Biochemist: The target is a PAS domain S-box/diguanylate cyclase (GGDEF) domain protein from Gammaproteobacteria.

Target sequence: MLGSSRTIPFVPVAARKSGNGVNSAGCNGESQNTKLTATNRKETSCVDNQWADAILDFVGDAVLGTDTQATITYMNRAAEKLTGFSRKEAIGRPLDEIFRVIDVATRVTRANLAHHVMDSGLAVDLHNSSLLRTRDGSELAIEDAATPLYNANGEVIGALIKFHDSRYSAETTARMAYLAQHDSLTGLLNRYAFAERFEQAAALARRHGKKMVMLFIDLDNFKEVNDTLGHSVGDEILKALGQRLLGCVRATDHVCRHGGDEFVVLLSDLTEHEQAFAVVDKVREAAADLLRVGGYKPSVKLSVGISLFPNDGETLEALLPHADAAMYRVKTSRKQRRNKLRDAPIPNHGRTA

Starting minibinder: MMDRIIELLRENARDEEDREHVDEIERLDERFKRTGSRLIAITTIHEIVLFVVKNAAKFKNPDKLERLAEEAKNPAMRRFLYYLLDEVREEQSQ

Folding the sequences together gives this model.
Amino acid sequence: MLGSSRTIPFVPVAARKSGNGVNSAGCNGESQNTKLTATNRKETSCVDNQWADAILDFVGDAVLGTDTQATITYMNRAAEKLTGFSRKEAIGRPLDEIFRVIDVATRVTRANLAHHVMDSGLAVDLHNSSLLRTRDGSELAIEDAATPLYNANGEVIGALIKFHDSRYSAETTARMAYLAQHDSLTGLLNRYAFAERFEQAAALARRHGKKMVMLFIDLDNFKEVNDTLGHSVGDEILKALGQRLLGCVRATDHVCRHGGDEFVVLLSDLTEHEQAFAVVDKVREAAADLLRVGGYKPSVKLSVGISLFPNDGETLEALLPHADAAMYRVKTSRKQRRNKLRDAPIPNHGRTA
Amino acid sequence: MMDRIIELLRENARDEEDREHVDEIERLDERFKRTGSRLIAITTIHEIVLFVVKNAAKFKNPDKLERLAEEAKNPAMRRFLYYLLDEVREEQSQ
Repeated sequence: MLGSSRTIPFVPVAARKSGNGVNSAGCNGESQNTKLTATNRKETSCVDNQWADAILDFVGDAVLGTDTQATITYMNRAAEKLTGFSRKEAIGRPLDEIFRVIDVATRVTRANLAHHVMDSGLAVDLHNSSLLRTRDGSELAIEDAATPLYNANGEVIGALIKFHDSRYSAETTARMAYLAQHDSLTGLLNRYAFAERFEQAAALARRHGKKMVMLFIDLDNFKEVNDTLGHSVGDEILKALGQRLLGCVRATDHVCRHGGDEFVVLLSDLTEHEQAFAVVDKVREAAADLLRVGGYKPSVKLSVGISLFPNDGETLEALLPHADAAMYRVKTSRKQRRNKLRDAPIPNHGRTA
Repeated sequence: MMDRIIELLRENARDEEDREHVDEIERLDERFKRTGSRLIAITTIHEIVLFVVKNAAKFKNPDKLERLAEEAKNPAMRRFLYYLLDEVREEQSQ
């Protein structure tokens, strides 16, 4: 396997112009040659610097090497430690079985990076976007990069993947904390973060004699949208609705994606419950014209249920089921009216407020 | 110092495949000296490591790597030579 994969023709590309951060780490002879003469310094001095940069890149990180089939040919000790696979286990296996990476933001398994850089001839550098799934199933925040490898004739012979543990960078820490509290698709609070915000808001409301209103929101026929137009369109609808709901509320209010097509809104710091009515009306209309698909606008309606703090209870455990039940009654009433009108025309589009 | 590393690799080549690999490493070194290409430098480093790992269990004179590391004036080259030495010693200890 080693040294035998040198038959693929080389496309002589300006590969040193790729996104690989060589320019920031020191002398990149090829990139710097476009702005400086290659002979401004003694050749030995430039060559020594370029060895140093390449060596420091290699010995500083976890490293995986592949052949042109993206089969692992090399793995250093740091890569064994981070992935949890031994060199003996990993050599000869596809990269994707050992270097299993999830995009932090989307939670989708990322396509094979070695194939990508070998096909494009361009290096890739990924900052703060990768979770490595280790052998034991744990997830580790990493920064990773890949470059193609060339033989002396300029032919691609494989790829080099380098990566390092990024758990302790301030940026990674902030991003992980954000994702622990937010829904990855919509950016709204997740249900656990929402519960914390409720407890904080309720404590303030008790102290200052203030009121709150909770909305439980469900998208009517969302499964039908996914089945008809695909999950990608359904995801865009959820993202658009989340942004519209955020636009309906103030900084003291909270918006949560509670589950698949369910949202919860907490309107806090109210002197009277009636102050919420304008917001409720805006929320009921938030589904109108969410998205265009090929010149068409999917019809999406909301069912909204309400509970009142403190009148309907003072805990999340009391208020949330109350709002959910009220929402379900609205949803059921629409279904019953449609069923009674056997050949009924389609209900009024998008006018759920 | 790279010439001395390549000479050591050649002393450890045990068959024609190993000799061809060292020849390719030498050609990569020569192309790097002519072009200054970072990608060629990265490939050269990678191929040296692959050779050393392949031959680590029966690597002759690992002390010679240590002596080269002690003689290396460039700190990155010294780190690289210790990296190679660690690969050899780890494999021989198993």

All structures and outcomes are computed rather than measured, with each effect judged by comparing predicted interfaces.

What do the binder swaps p.Phe32Leu and p.Thr35Ala in helix 2 do alongside p.Leu39Phe in helix 3?

Structural biologist: The variant scores about level, so the starting design remains the incumbent. Leu32 keeps Phe32's packing against target Trp51 but loses Gln50. Phe39 meets target Tyr150 as leucine does, and position 35 has no stable contact either way.

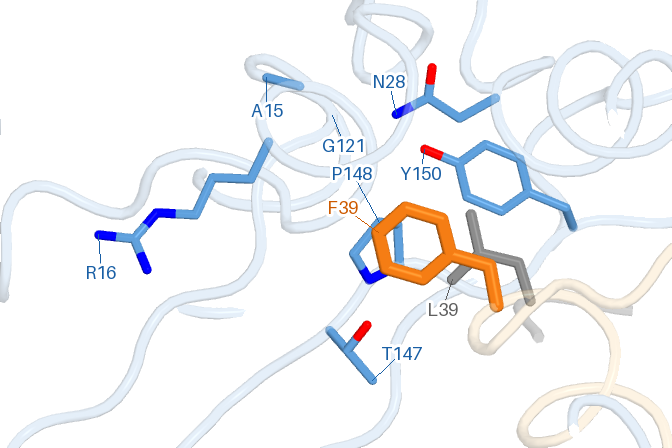
The p.Leu39Phe swap near target Pro148 and Tyr150, with the old side chain gray, the new one orange and target residues blue. Only one of the repeated predictions is pictured each time, with dashes for its possible hydrogen bonds; a bond that most other predictions lack is treated as absent in the text.

Biochemist: And p.Lys33Gln in helix 2?

Structural biologist: The modelled interface is essentially unchanged, and the incumbent stays. Lysine has no lasting partner, and glutamine only grazes target Val47 and Trp51.

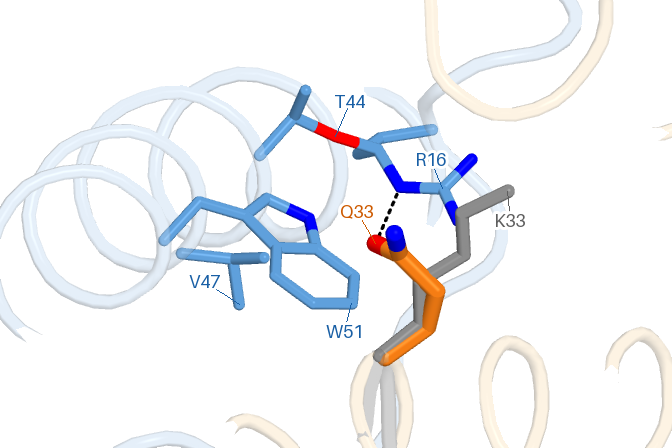
The p.Lys33Gln swap near target Val47 and Trp51, with the old binder overlaid on the new pose.

Biochemist: What about p.Glu17Gln in helix 2 with p.Thr43Ser in helix 3?

Structural biologist: This pair is superior by the score and becomes the incumbent. Position 17 stays off the interface. Serine, lacking threonine's methyl, keeps the packing and backbone hydrogen bond with target Tyr150 but loses Leu149. The contacts don't explain the gain.

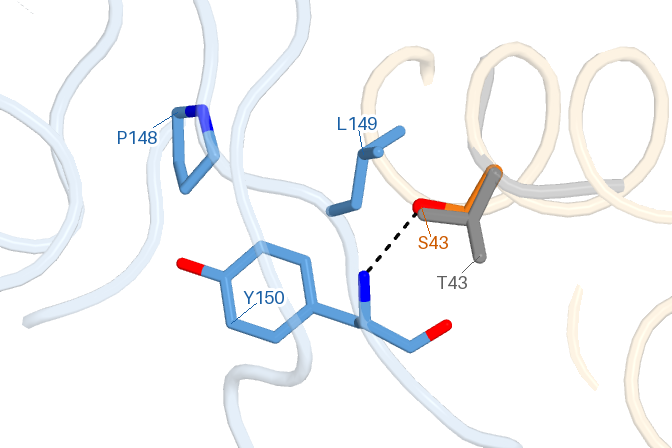
The p.Thr43Ser swap beside target Leu149 and Tyr150, with the old binder overlaid on the new pose.

Biochemist: How do p.Leu39Gly and p.His46Phe in helix 3 fare with p.Ala76Glu in helix 5?

Structural biologist: The modelled interface improves, and all three carry forward. Phe46 retains histidine's contacts with target Phe58, Leu149 and Leu160, adding Gly65 and Tyr74. Gly39 nearly lets go of target Tyr150, while Glu76 keeps alanine's neighbours. A nonpolar ring plausibly suits the greasy patch around position 46, though no swap can be credited alone.

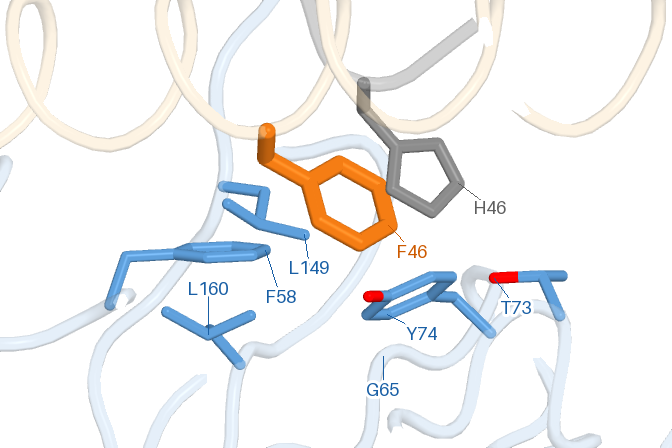
The p.His46Phe swap among target Phe58, Gly65, Tyr74, Leu149 and Leu160.

Biochemist: What does p.Lys54Arg in helix 3 do?

Structural biologist: The calculation has no real preference, so lysine stays. Neither side chain steadily engages the target.

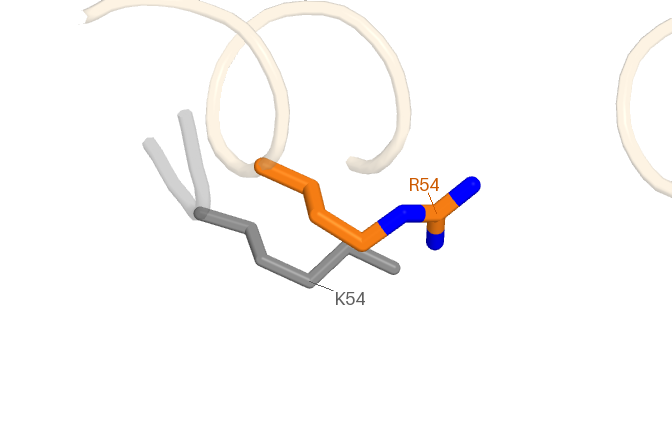
The p.Lys54Arg swap, with no target residue near enough to draw.

Biochemist: And p.Leu28Gln in helix 2, with p.Ile40Trp and p.Leu50Phe in helix 3?

Structural biologist: That variant is predicted to bind far worse and is dropped. In the incumbent, Leu28 rests against target Asn151 and Ala152, Ile40 against Tyr150, and Leu50 against Tyr74. Added polarity or bulk may spoil those fits, but the variant cannot be placed reliably, so its contacts are unknown.

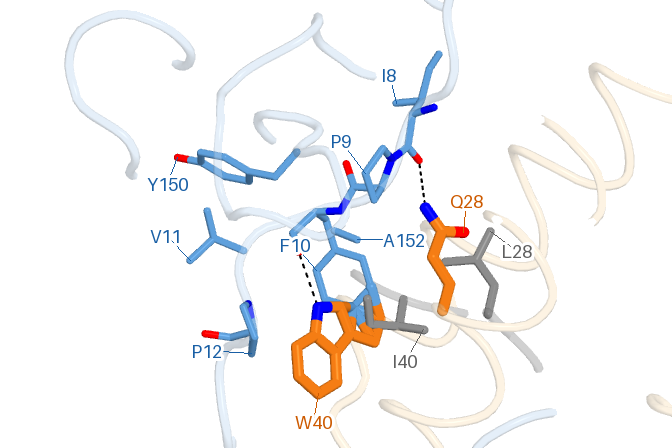
The p.Leu28Gln and p.Ile40Trp swaps, with target residues including Tyr150 and Ala152.

Biochemist: How about p.Asp29Ala in helix 2?

Structural biologist: It roughly ties by the score and isn't kept. Alanine settles against target Trp51, which aspartate only brushes, so an added contact need not bring a gain.

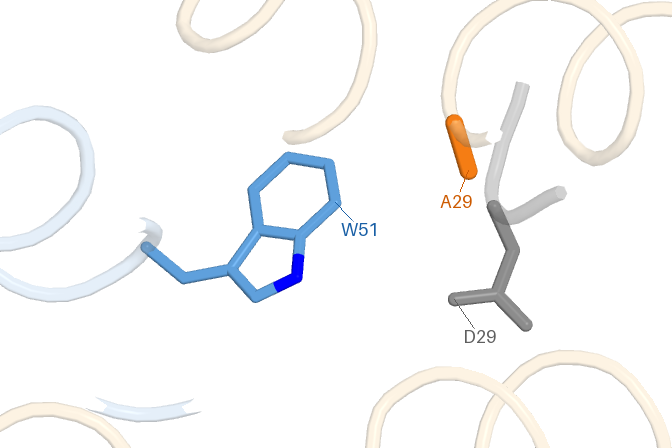
The p.Asp29Ala swap beside target Trp51.

Biochemist: What happens with p.Thr35Val in helix 2, p.Ser37Val in the following loop and p.Ser43Asn in helix 3?

Structural biologist: They are strongly disfavored by the calculation, and the incumbent stands. Of the original residues, only Ser43 steadily contacts the target, at Tyr150. That makes asparagine a suspect, but no trustworthy pose emerges to show the cause.

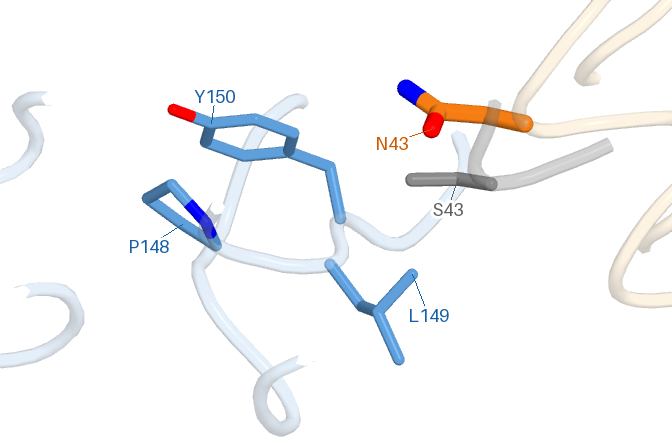
The p.Ser43Asn swap near target Leu149 and Tyr150, with the variant overlaid on the incumbent's pose.

Biochemist: And p.Glu24Gln in helix 2 plus p.Glu47Asn in helix 3?

Structural biologist: The modelled interface deteriorates, so both glutamates stay. Gln24 loses glutamate's hydrogen bond to the backbone of target Ala152, and binder Arg31 stops packing there. Position 47 merely trades a faint contact with target Ile157 for one with Tyr150. A looser hold on the Ala152 loop may be responsible.

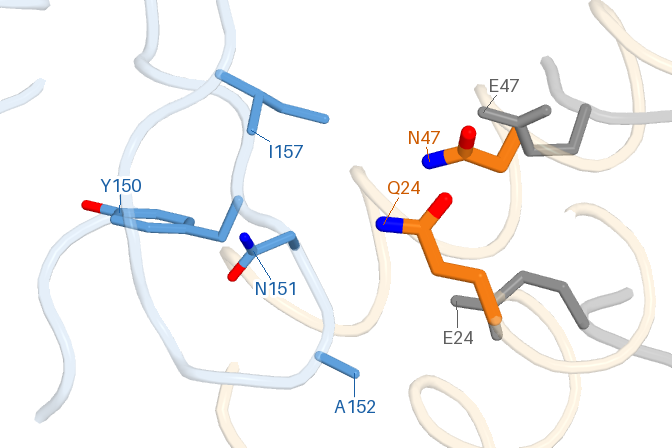
The p.Glu24Gln and p.Glu47Asn swaps near target Tyr150, Asn151, Ala152 and Ile157.

Biochemist: What of p.Ile42Met and p.Phe46Ile in helix 3, with p.Glu90Met in helix 5?

Structural biologist: The variant is far inferior by the score and is set aside. Met42 exchanges target Thr147 for Phe58 and Leu160, Ile46 loses target Gly65, and Met90 forfeits a salt bridge to target Arg77. Isoleucine may fill the patch less well than a ring, but the effects aren't separated.

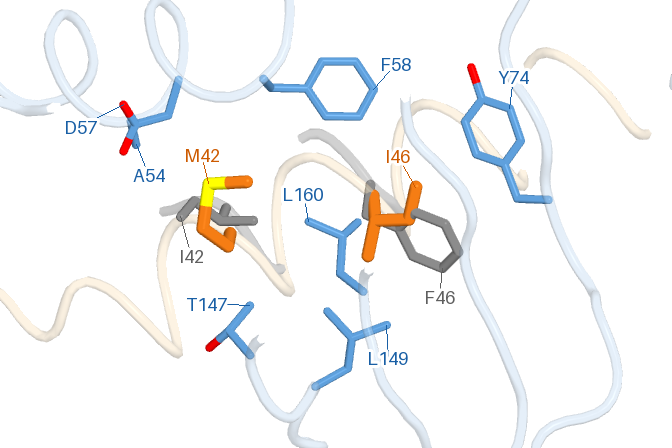
The p.Phe46Ile and p.Ile42Met swaps among target Ala54, Phe58, Tyr74, Thr147, Leu149 and Leu160.

Biochemist: How does p.Gly36Ala in the loop fare with p.Glu87Val in helix 5?

Structural biologist: Predicted binding is much worse, and neither is kept. Position 36 skims target Gln50 either way, but Val87 loses glutamate's hydrogen bond to target Tyr74 and salt bridge to target Arg87. The binder shifts, and its Tyr83 leaves target Phe58 and Val59. Lost polar anchoring or a stiffer loop could account for this.

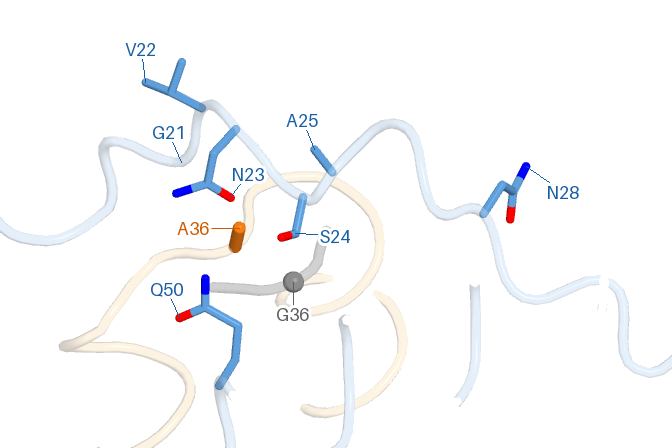
The p.Gly36Ala swap near target Gly21, Ser24 and Gln50.

Biochemist: And p.Arg31His in helix 2 together with p.Ser43Asn?

Structural biologist: The modelled interface deteriorates sharply, leaving the incumbent in place. His31 loses arginine's packing and backbone hydrogen bond with target Ala152. Asn43 still bonds to target Tyr150, but the pose moves, separating binder Ile40 from target Tyr150 and binder Ile42 from target Thr147. Both Asn43 variants fare badly, suggesting limited room, although neither isolates that swap.

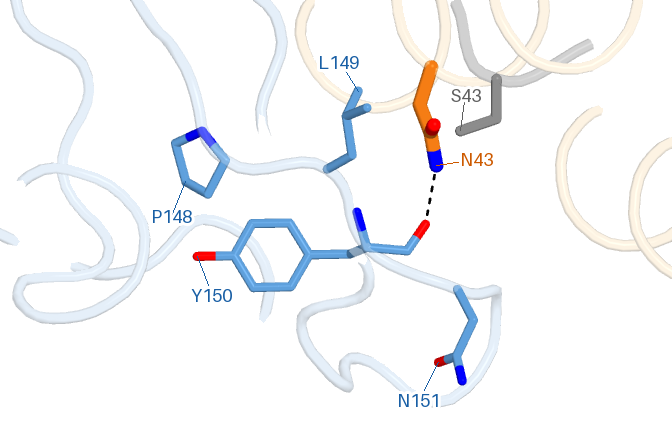
The p.Ser43Asn swap beside target Pro148, Leu149, Tyr150 and Asn151.

Biochemist: What does p.Arg27Ile in helix 2 do?

Structural biologist: It is disfavored by the calculation, so arginine stays. Isoleucine presses against target Ala152, which Arg27 hardly reaches, while binder Arg31 loses its packing there. The new contact may displace a more useful one.

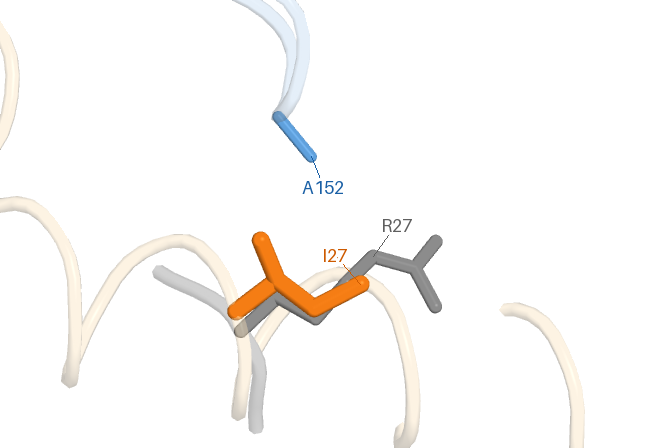
The p.Arg27Ile swap beside target Ala152.

Biochemist: And p.Glu90Arg in helix 5?

Structural biologist: This variant is predicted to bind better and becomes the incumbent. Position 90 still lies against target Arg77, but its salt bridge moves from that residue to target Glu80, and binder Asp86 now pairs with Arg77. This network apparently outweighs both the nearby like charges of target Arg77 and Arg87 and a lost bridge between binder Arg38 and target Asp53.

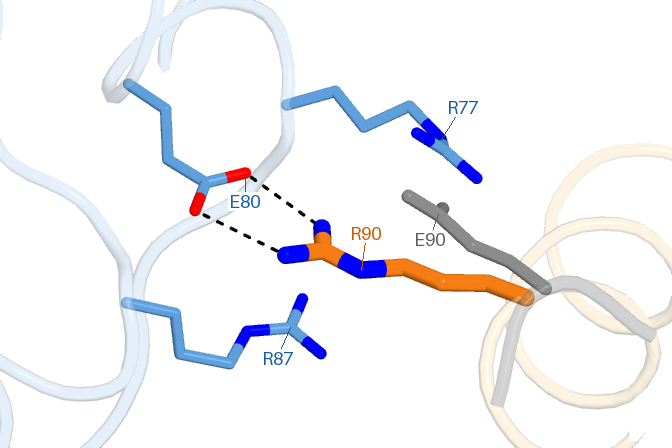
The p.Glu90Arg swap among target Arg77, Glu80 and Arg87.

Biochemist: Which design is best overall?

Structural biologist: That incumbent, which is far superior to the start by the score and has a confidently predicted interface. It carries p.Glu17Gln, p.Leu39Gly, p.Thr43Ser, p.His46Phe, p.Ala76Glu and p.Glu90Arg.

Its sequence: MMDRIIELLRENARDEQDREHVDEIERLDERFKRTGSRGIAISTIFEIVLFVVKNAAKFKNPDKLERLAEEAKNPEMRRFLYYLLDEVRREQSQ

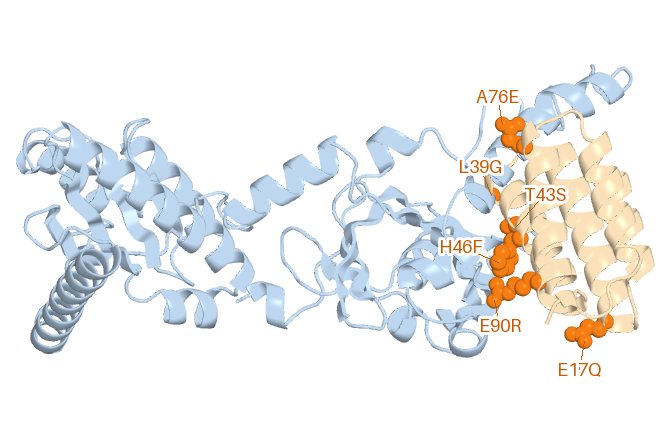
The whole final complex, with the target pale blue, the binder pale orange and side chains that differ from the start as orange spheres.

Biochemist: So what does this target want from a binder?

Structural biologist: The predictions favor a nonpolar face on helix 3, with Ile42, Ile45, Val49, Leu50 and an aromatic Phe46 covering the target patch around Trp51, Phe58, Tyr74 and Leu149. Beside it, they favor a small Ser43 bonding to the target backbone at Tyr150, with Glu24 and Arg31 doing likewise at Ala152. On helix 5, they favor Tyr83 against target Phe58 and Val59, with Asp86, Glu87 and Arg90 paired to target Arg77, Arg87 and Glu80, respectively.

They argue against isoleucine at binder position 27. With less certainty, because the swaps come in groups, they also disfavor asparagine at 43, bulky rings at 40 and 50, a polar residue at 28, losing the ring at 46, and removing the charges at 24, 31 or 87.